# Shaping an antibody Fv against a YCII-related domain

The surface in question is a stretch of helices and adjoining loops on a YCII-related domain-containing protein from Bacteroidota. It mixes glutamates, lysines and glutamines with a few hydrophobic side chains, and an antibody Fv covers it with both its heavy chain (HC) and its light chain (LC). Every structure and outcome here comes from prediction, and no binding has been measured.

Target: MFIIELTYKVSLTEVDPFMAEHMAFLEKNYALGNFLASGRKVPRDGGLIFCQADSKAHIEALMQEDPFVYQDLADVRVIEFVASRAEAGLQGLLASS

Starting Fv: VH: EVQLVESGGGLVQPGGSLRLSCAASEFTVSDNAMSWVRQAPGKGLEWVSVIFVSGSTHYADSVKGRFTISRDSSKNTLYLQMNSLRAEDTAVYYCARKGVGSGFDYWGQGTLVTVSS VL: DIQMTQPPSPLFASVGDRVTITCRASQSIRKNLAWYQQKPGKAPKLLIYKASNLQSGVPSRFSGSGSETEFTLTISSLQPDDFATYYCQQLGNKTPTFGQGTKVEIK

Structure prediction before any mutation:
Amino acid sequence: MFIIELTYKVSLTEVDPFMAEHMAFLEKNYALGNFLASGRKVPRDGGLIFCQADSKAHIEALMQEDPFVYQDLADVRVIEFVASRAEAGLQGLLASS
Amino acid sequence: EVQLVESGGGLVQPGGSLRLSCAASEFTVSDNAMSWVRQAPGKGLEWVSVIFVSGSTHYADSVKGRFTISRDSSKNTLYLQMNSLRAEDTAVYYCARKGVGSGFDYWGQGTLVTVSS
Amino acid sequence: DIQMTQPPSPLFASVGDRVTITCRASQSIRKNLAWYQQKPGKAPKLLIYKASNLQSGVPSRFSGSGSETEFTLTISSLQPDDFATYYCQQLGNKTPTFGQGTKVEIK
Repeated sequence: MFIIELTYKVSLTEVDPFMAEHMAFLEKNYALGNFLASGRKVPRDGGLIFCQADSKAHIEALMQEDPFVYQDLADVRVIEFVASRAEAGLQGLLASS
Repeated sequence: EVQLVESGGGLVQPGGSLRLSCAASEFTVSDNAMSWVRQAPGKGLEWVSVIFVSGSTHYADSVKGRFTISRDSSKNTLYLQMNSLRAEDTAVYYCARKGVGSGFDYWGQGTLVTVSS
Repeated sequence: DIQMTQPPSPLFASVGDRVTITCRASQSIRKNLAWYQQKPGKAPKLLIYKASNLQSGVPSRFSGSGSETEFTLTISSLQPDDFATYYCQQLGNKTPTFGQGTKVEIK
């Protein structure tokens, strides 16, 4: 399991022109089963994406398709974690024993 | 060391087809954006196609509808299927990897495609 | 497509010269520009990425600058190994187009 943190390094005014392409990037990756949930941070200085992938390196390369990343609008941090506990409806996210 | 080796070039008549292969070593093709770039004799570089990590593909207008980029993870190989070939498709075809820094950091040696009657 | 324009070839220079090659984009690409060196019969070699970052293993006499639509590759002191063709490439969208190239020839 991975969490992708995006942190804006430009104003929201500079981000807005790329929002439609960013949303399309998210939709594609939801359809592929890569992304599980995403949303803006509070306060709104970026966003988080919960995802599944084979490795951290794969996620870092995938994020180069996001205009927020390849246009240098946001810094990306990828956090890997082992999902060991989950709510009943999310048991499919747990690491296999 | 990272290596990219193209093959499958040759002489073909107009309207014909070829499939180019690019075998990669020391990195995984499906974990990188991969491109084909061509260079006609005595001319400059022309970007042809890209396949991104997600599997999304894009093509230059000059080849759209005729060329198909693909990959096979089990063989760690990139492909370019070229159909309805024309004389202006005559070029050396390179495969290249898009690095994390966004430039194409590794290139193959190229394979020559000649389209002539 | 974003069109990339380089000055007409050839550009004549002598060993030791400061050489400047320009590249213009048809629309803003922010800093999403790469520079390549190519010698006859060889594949291109990446020199600069993201307009100003030097690729690993590239000599420090190479540098890049610019943003938006105008970019410059500079060779601070031309060496014999630097006689080659130089290409810019935009990576500001998903169709990464090249300039036509600028050949640096011995004066």

Residues are numbered sequentially along each chain, without an antibody numbering scheme. Binder residues carry an HC or LC label, and unlabelled ones belong to the target. Each variant is built on, and compared with, the best design so far, called the parent.

## 1. LC G92H

LC G92, in CDR-L3, hydrogen-bonds to Q71 through its backbone. With histidine here, predicted affinity is about the same, and the parent stays.

The backbone bond survives, and the new side chain bonds to Q71 and rests against F18. These gains may be offset elsewhere, as HC V53 leaves H58 and LC K94 loses its bond to the E65 backbone.

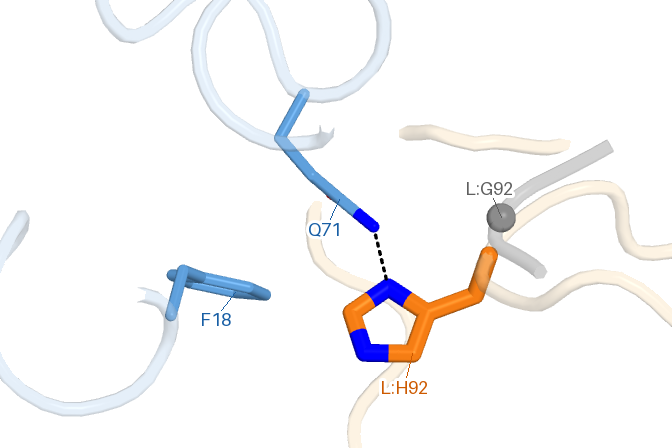
LC G92H beside F18 and Q71, with the old side chain in gray, the new one in orange and target residues in blue. The close-ups each come from a single predicted structure, whose polar contacts are dashed; the discussion ignores those that don't recur across predictions.

## 2. HC V53L/H58N

Both changes fall in CDR-H2. HC V53 nestles against the target's H58, A61 and L62, while HC H58 has no lasting contact. The pair is predicted to be severely damaging and is dropped.

The Fv can no longer be placed reliably. Leucine may be too long for the valine's niche, though either change could be responsible.

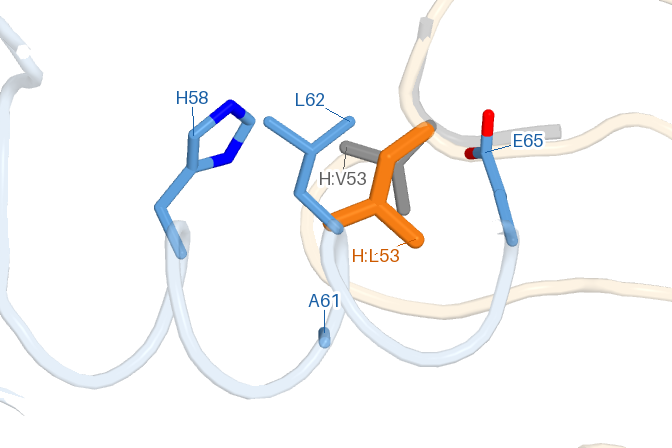
HC V53L with the target's H58, A61, L62 and E65.

## 3. HC S56E and LC N93V

HC S56, in CDR-H2, hydrogen-bonds to K28, and LC N93, in CDR-L3, grazes Y70. The changes are predicted to be tolerated but bring no clear gain, so neither is kept.

The glutamate only brushes K28, without forming a salt bridge, and the valine finds no steady partner. Other contacts trade off: HC V100 reaches A61, for example, while LC R30 loses its salt bridge to E14.

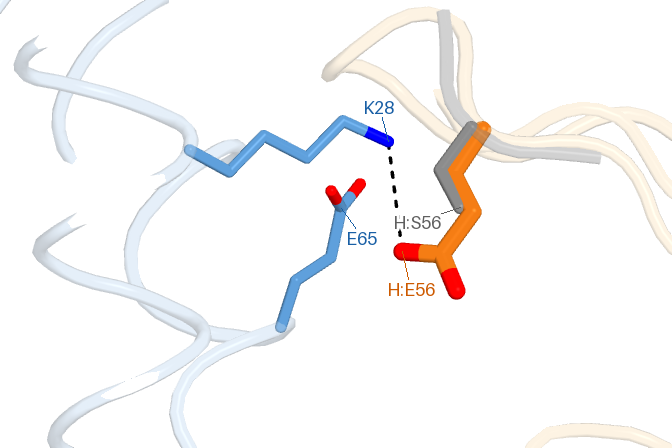
HC S56E near K28 and E65.

## 4. HC S54R

HC S54, in CDR-H2, hydrogen-bonds to E65 through both backbone and side chain. The arginine variant is predicted to bind far more weakly and is discarded.

No dependable binding position emerges. Although arginine complements the charge of E65, it probably cannot fit where serine does, and the positive K28 is also nearby.

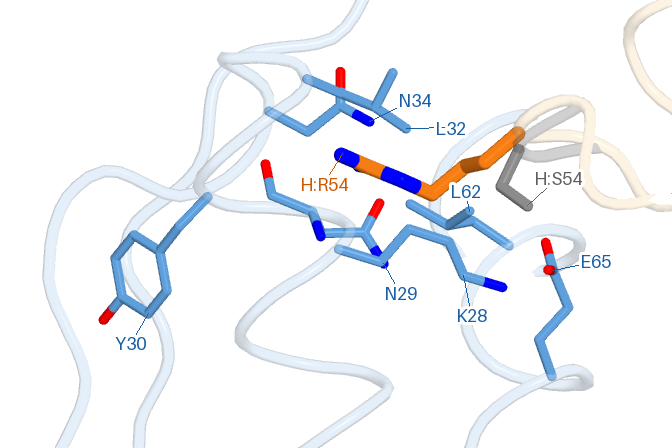
HC S54R, overlaid on the parent's pose, among the target's K28, N29, Y30, L32, N34, L62 and E65.

## 5. HC S30Y

In CDR-H1, HC S30 makes only glancing contact with H58. Tyrosine is predicted to bind better, and this variant becomes the parent.

Its ring lies against H58 while the existing contacts hold. The likely benefit is that a broad aromatic side chain covers surface that serine could hardly reach.

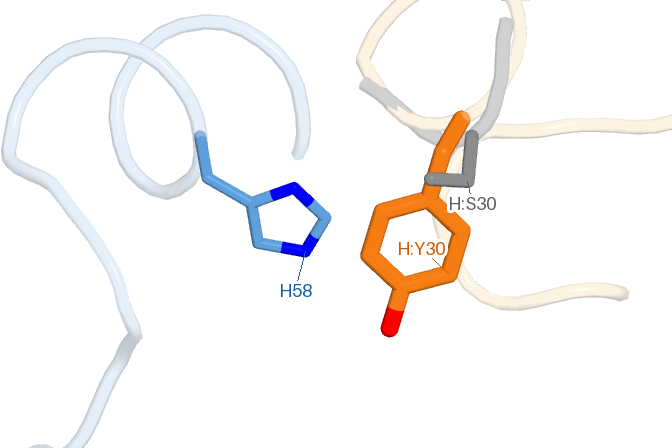
HC S30Y next to the target's H58.

## 6. LC N93Y

LC N93 sits at the fringe of the interface, just skimming Y70. Predicted affinity is lower with tyrosine, so the parent stands.

The ring makes no lasting contact, and neighbouring LC G92 loses its backbone bond to Q71. New bonds from HC V53 and LC R30 apparently do not make up for what may be a disturbed CDR-L3 loop.

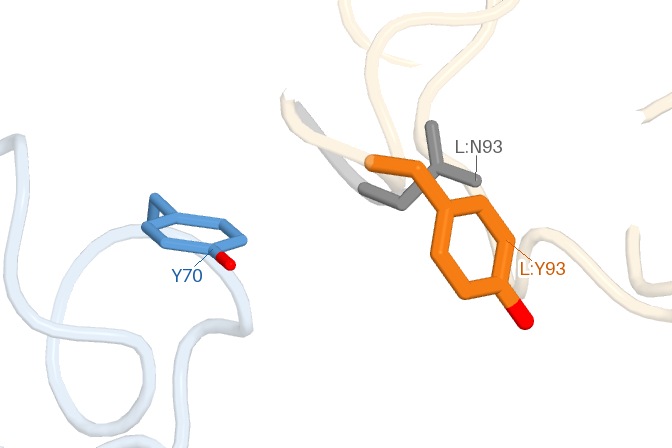
LC N93Y near Y70.

## 7. HC V53F

This time the valine lying against H58, A61 and L62 is changed on its own. Phenylalanine is predicted to bind much worse and is not adopted.

The complex has no trustworthy arrangement. Both side chains are hydrophobic, so size and shape are the probable trouble: a rigid ring needs more room than this helix face seems to offer.

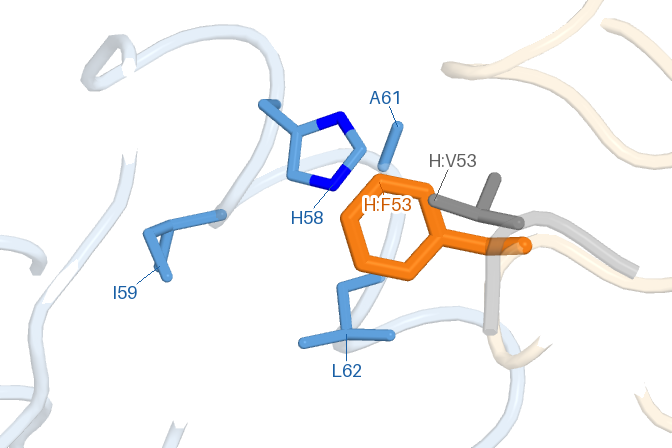
HC V53F, overlaid on the parent's pose, with the target's H58, I59, A61 and L62.

## 8. HC Y30N and LC K50Q

HC Y30 covers H58, while LC K50, in CDR-L2, forms a salt bridge with D72 and a hydrogen bond to the Y70 backbone. Predicted affinity is far lower for this variant, and both parent residues stay.

The asparagine loses hold of H58, and the neutral glutamine scarcely reaches D72. Losing an aromatic contact and a charge pair together plausibly explains the drop, but their shares cannot be separated.

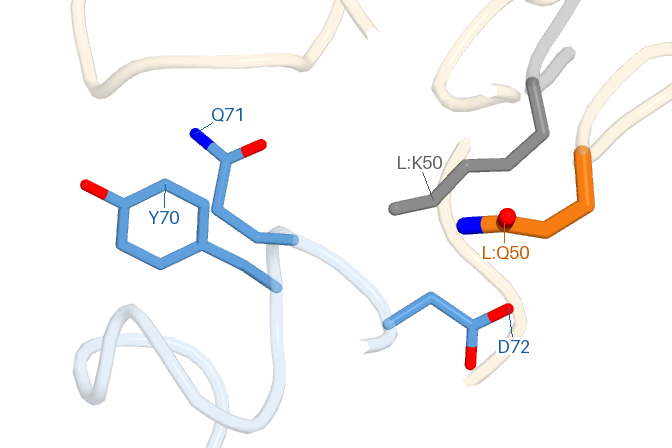
LC K50Q with Y70, Q71 and D72.

## 9. LC R30N

LC R30, in CDR-L1, forms a salt bridge with E14, leans on F18 and Q71, and bonds to the Q71 backbone. Asparagine is predicted to bind more weakly and is set aside.

Only a hydrogen bond to Q71 remains. A short, neutral side chain presumably lacks both the reach and the charge to link that residue with the helix carrying E14 and F18.

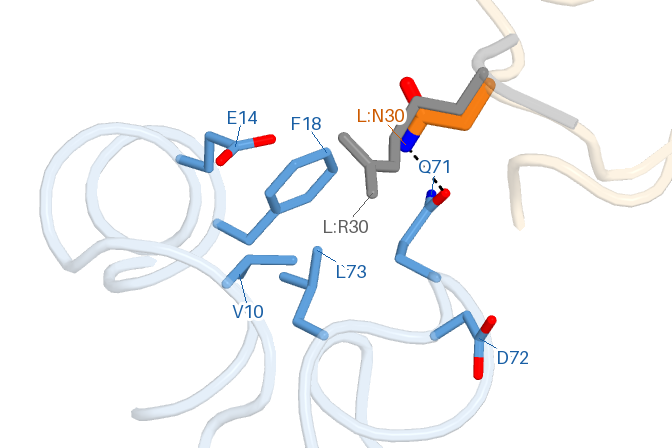
LC R30N among V10, E14, F18, Q71, D72 and L73.

## 10. HC F52S

The ring of HC F52, in CDR-H2, presses against E65. Serine is predicted to be highly damaging, and phenylalanine is retained.

The small side chain only grazes K28 and E65. Hydrogen bonds appear elsewhere, including one from HC S54 to K28, but they seem a poor substitute for the ring. Even a glutamate has a hydrocarbon stretch worth covering.

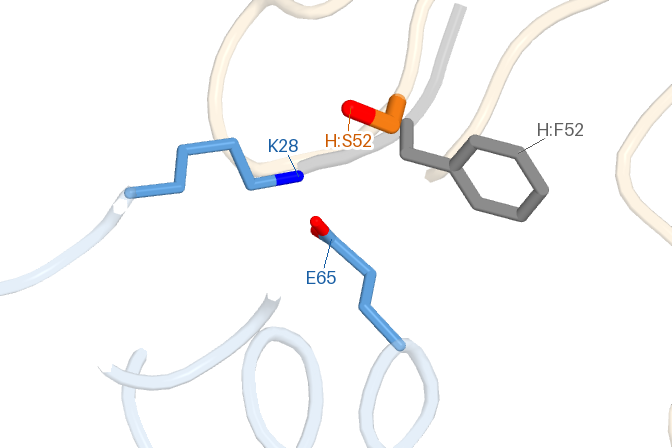
HC F52S beside K28 and E65.

## 11. HC G101N and LC N32I

HC G101, in CDR-H3, has no steady contact, and LC N32, in CDR-L1, hydrogen-bonds to Q71. Together the changes are predicted to be advantageous, and both pass into the new parent.

The isoleucine lies against Q71, while the asparagine still has no target partner. HC V100 now meets Q64, HC S54 bonds to K28, and LC K50 settles against D72 while giving up its bond to Y70. Closer packing may explain the gain, but neither change can be credited alone.

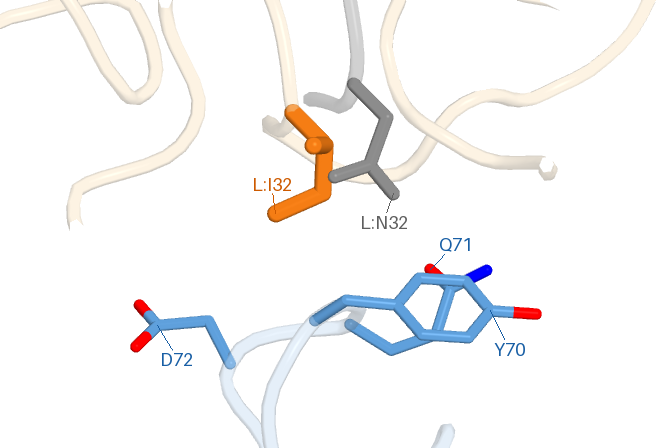
LC N32I with Y70, Q71 and D72.

## 12. HC V53N

Here the valine facing H58, A61 and L62 becomes a polar residue of similar size. The variant is predicted to bind far worse, so valine stays.

Asparagine still touches H58 and A61 and even bonds to the H58 backbone. However, the L62 contact disappears, as does the backbone bond from HC S54 to E65. Taken with the leucine and phenylalanine variants, this suggests a site that needs something both compact and nonpolar.

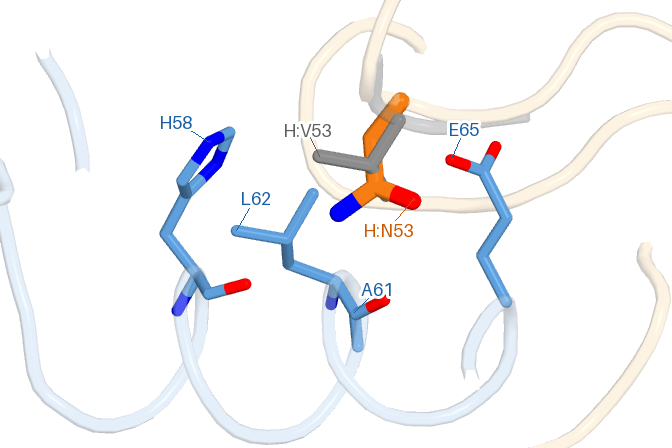
HC V53N with the target's H58, A61, L62 and E65.

## 13. HC F52Y

This change adds a hydroxyl to the ring that covers E65. Predicted affinity is essentially unchanged, and the parent remains.

Tyrosine sits against E65 as phenylalanine does, with no new hydrogen bond. Given the serine result, the ring appears to be what matters.

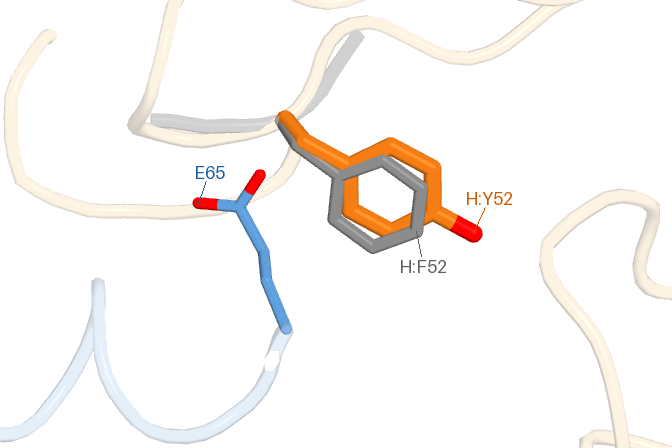
HC F52Y against E65.

## 14. HC A33V

HC A33, in CDR-H1, makes no consistent contact with the target. With valine, the Fv is predicted to bind more tightly, and the change is carried forward.

The extra methyl groups reach Q64, probably filling a small gap. HC K98 gains a hydrogen bond to Q64 and HC S56 to E65. Meanwhile HC S54 loses its K28 bond and its backbone bond to E65, and LC K94 lets go of the E65 backbone.

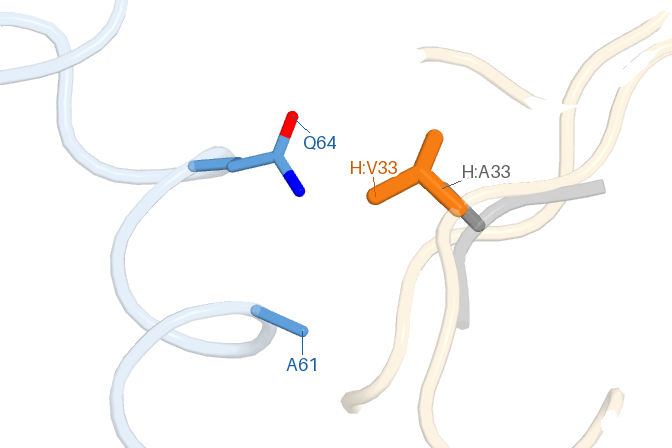
HC A33V near A61 and Q64.

## 15. HC S54N and LC N93L

HC S54 still hydrogen-bonds to E65 through its side chain, and LC N93 lightly touches Y70. The combination is predicted to bind much more weakly and is left behind.

The asparagine lies against K28 and L62 with no bond to E65, while the leucine only skims Y70 and Q71. The lost bond is a reasonable suspect, in line with the arginine result, although the leucine may contribute.

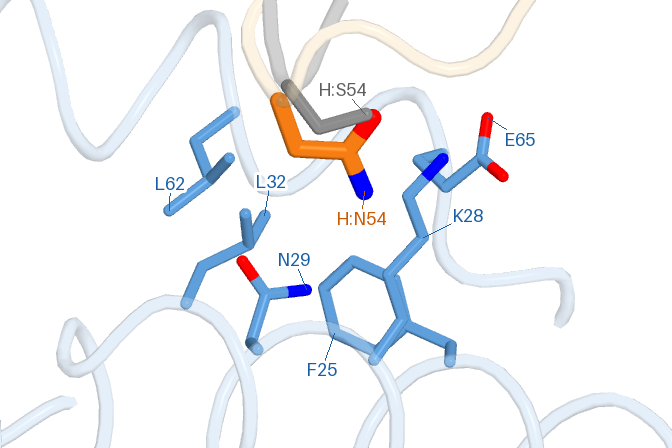
HC S54N among F25, K28, N29, L32, L62 and E65.

## What this target wants

The best design is variant 14, which carries HC S30Y/A33V/G101N and LC N32I. Its interface is modelled with confidence, and it is predicted to bind far better than the starting Fv.

Final Fv: VH: EVQLVESGGGLVQPGGSLRLSCAASEFTVYDNVMSWVRQAPGKGLEWVSVIFVSGSTHYADSVKGRFTISRDSSKNTLYLQMNSLRAEDTAVYYCARKGVNSGFDYWGQGTLVTVSS VL: DIQMTQPPSPLFASVGDRVTITCRASQSIRKILAWYQQKPGKAPKLLIYKASNLQSGVPSRFSGSGSETEFTLTISSLQPDDFATYYCQQLGNKTPTFGQGTKVEIK

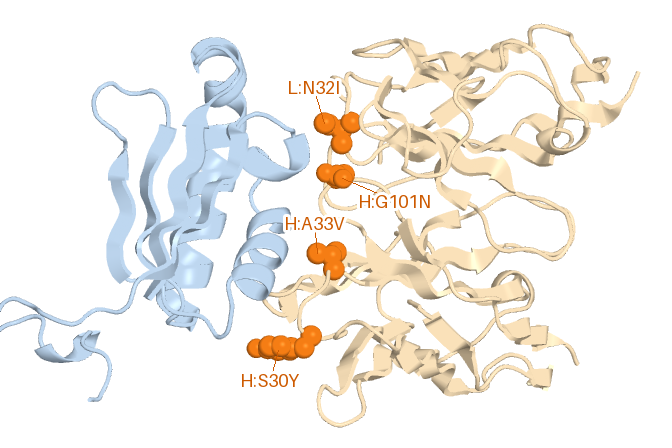
The final complex, with the target in pale blue, the binder in pale orange and side chains that differ from the start as orange spheres.

On the heavy chain, the predictions favor a close fit to the helix running from H58 to E65. That means an aromatic ring at HC 52 over E65, a compact hydrophobic valine at HC 53 against H58, A61 and L62, and a small serine at HC 54 bonding to E65. Around this core, they favor tyrosine at HC 30 on H58 and valine at HC 33 on Q64.

On the light chain, they favor a long, positive side chain at LC 30 to reach E14, F18 and Q71. Lysine at LC 50, paired with D72, and isoleucine at LC 32, against Q71, also look useful, though each was changed only alongside another residue.

The predictions argue against bulk or polarity at HC 53, larger residues at HC 54, removing the ring at HC 52 and putting tyrosine at LC 93. A new hydrogen bond seems no reason to give up a well-fitted hydrophobic contact on this surface.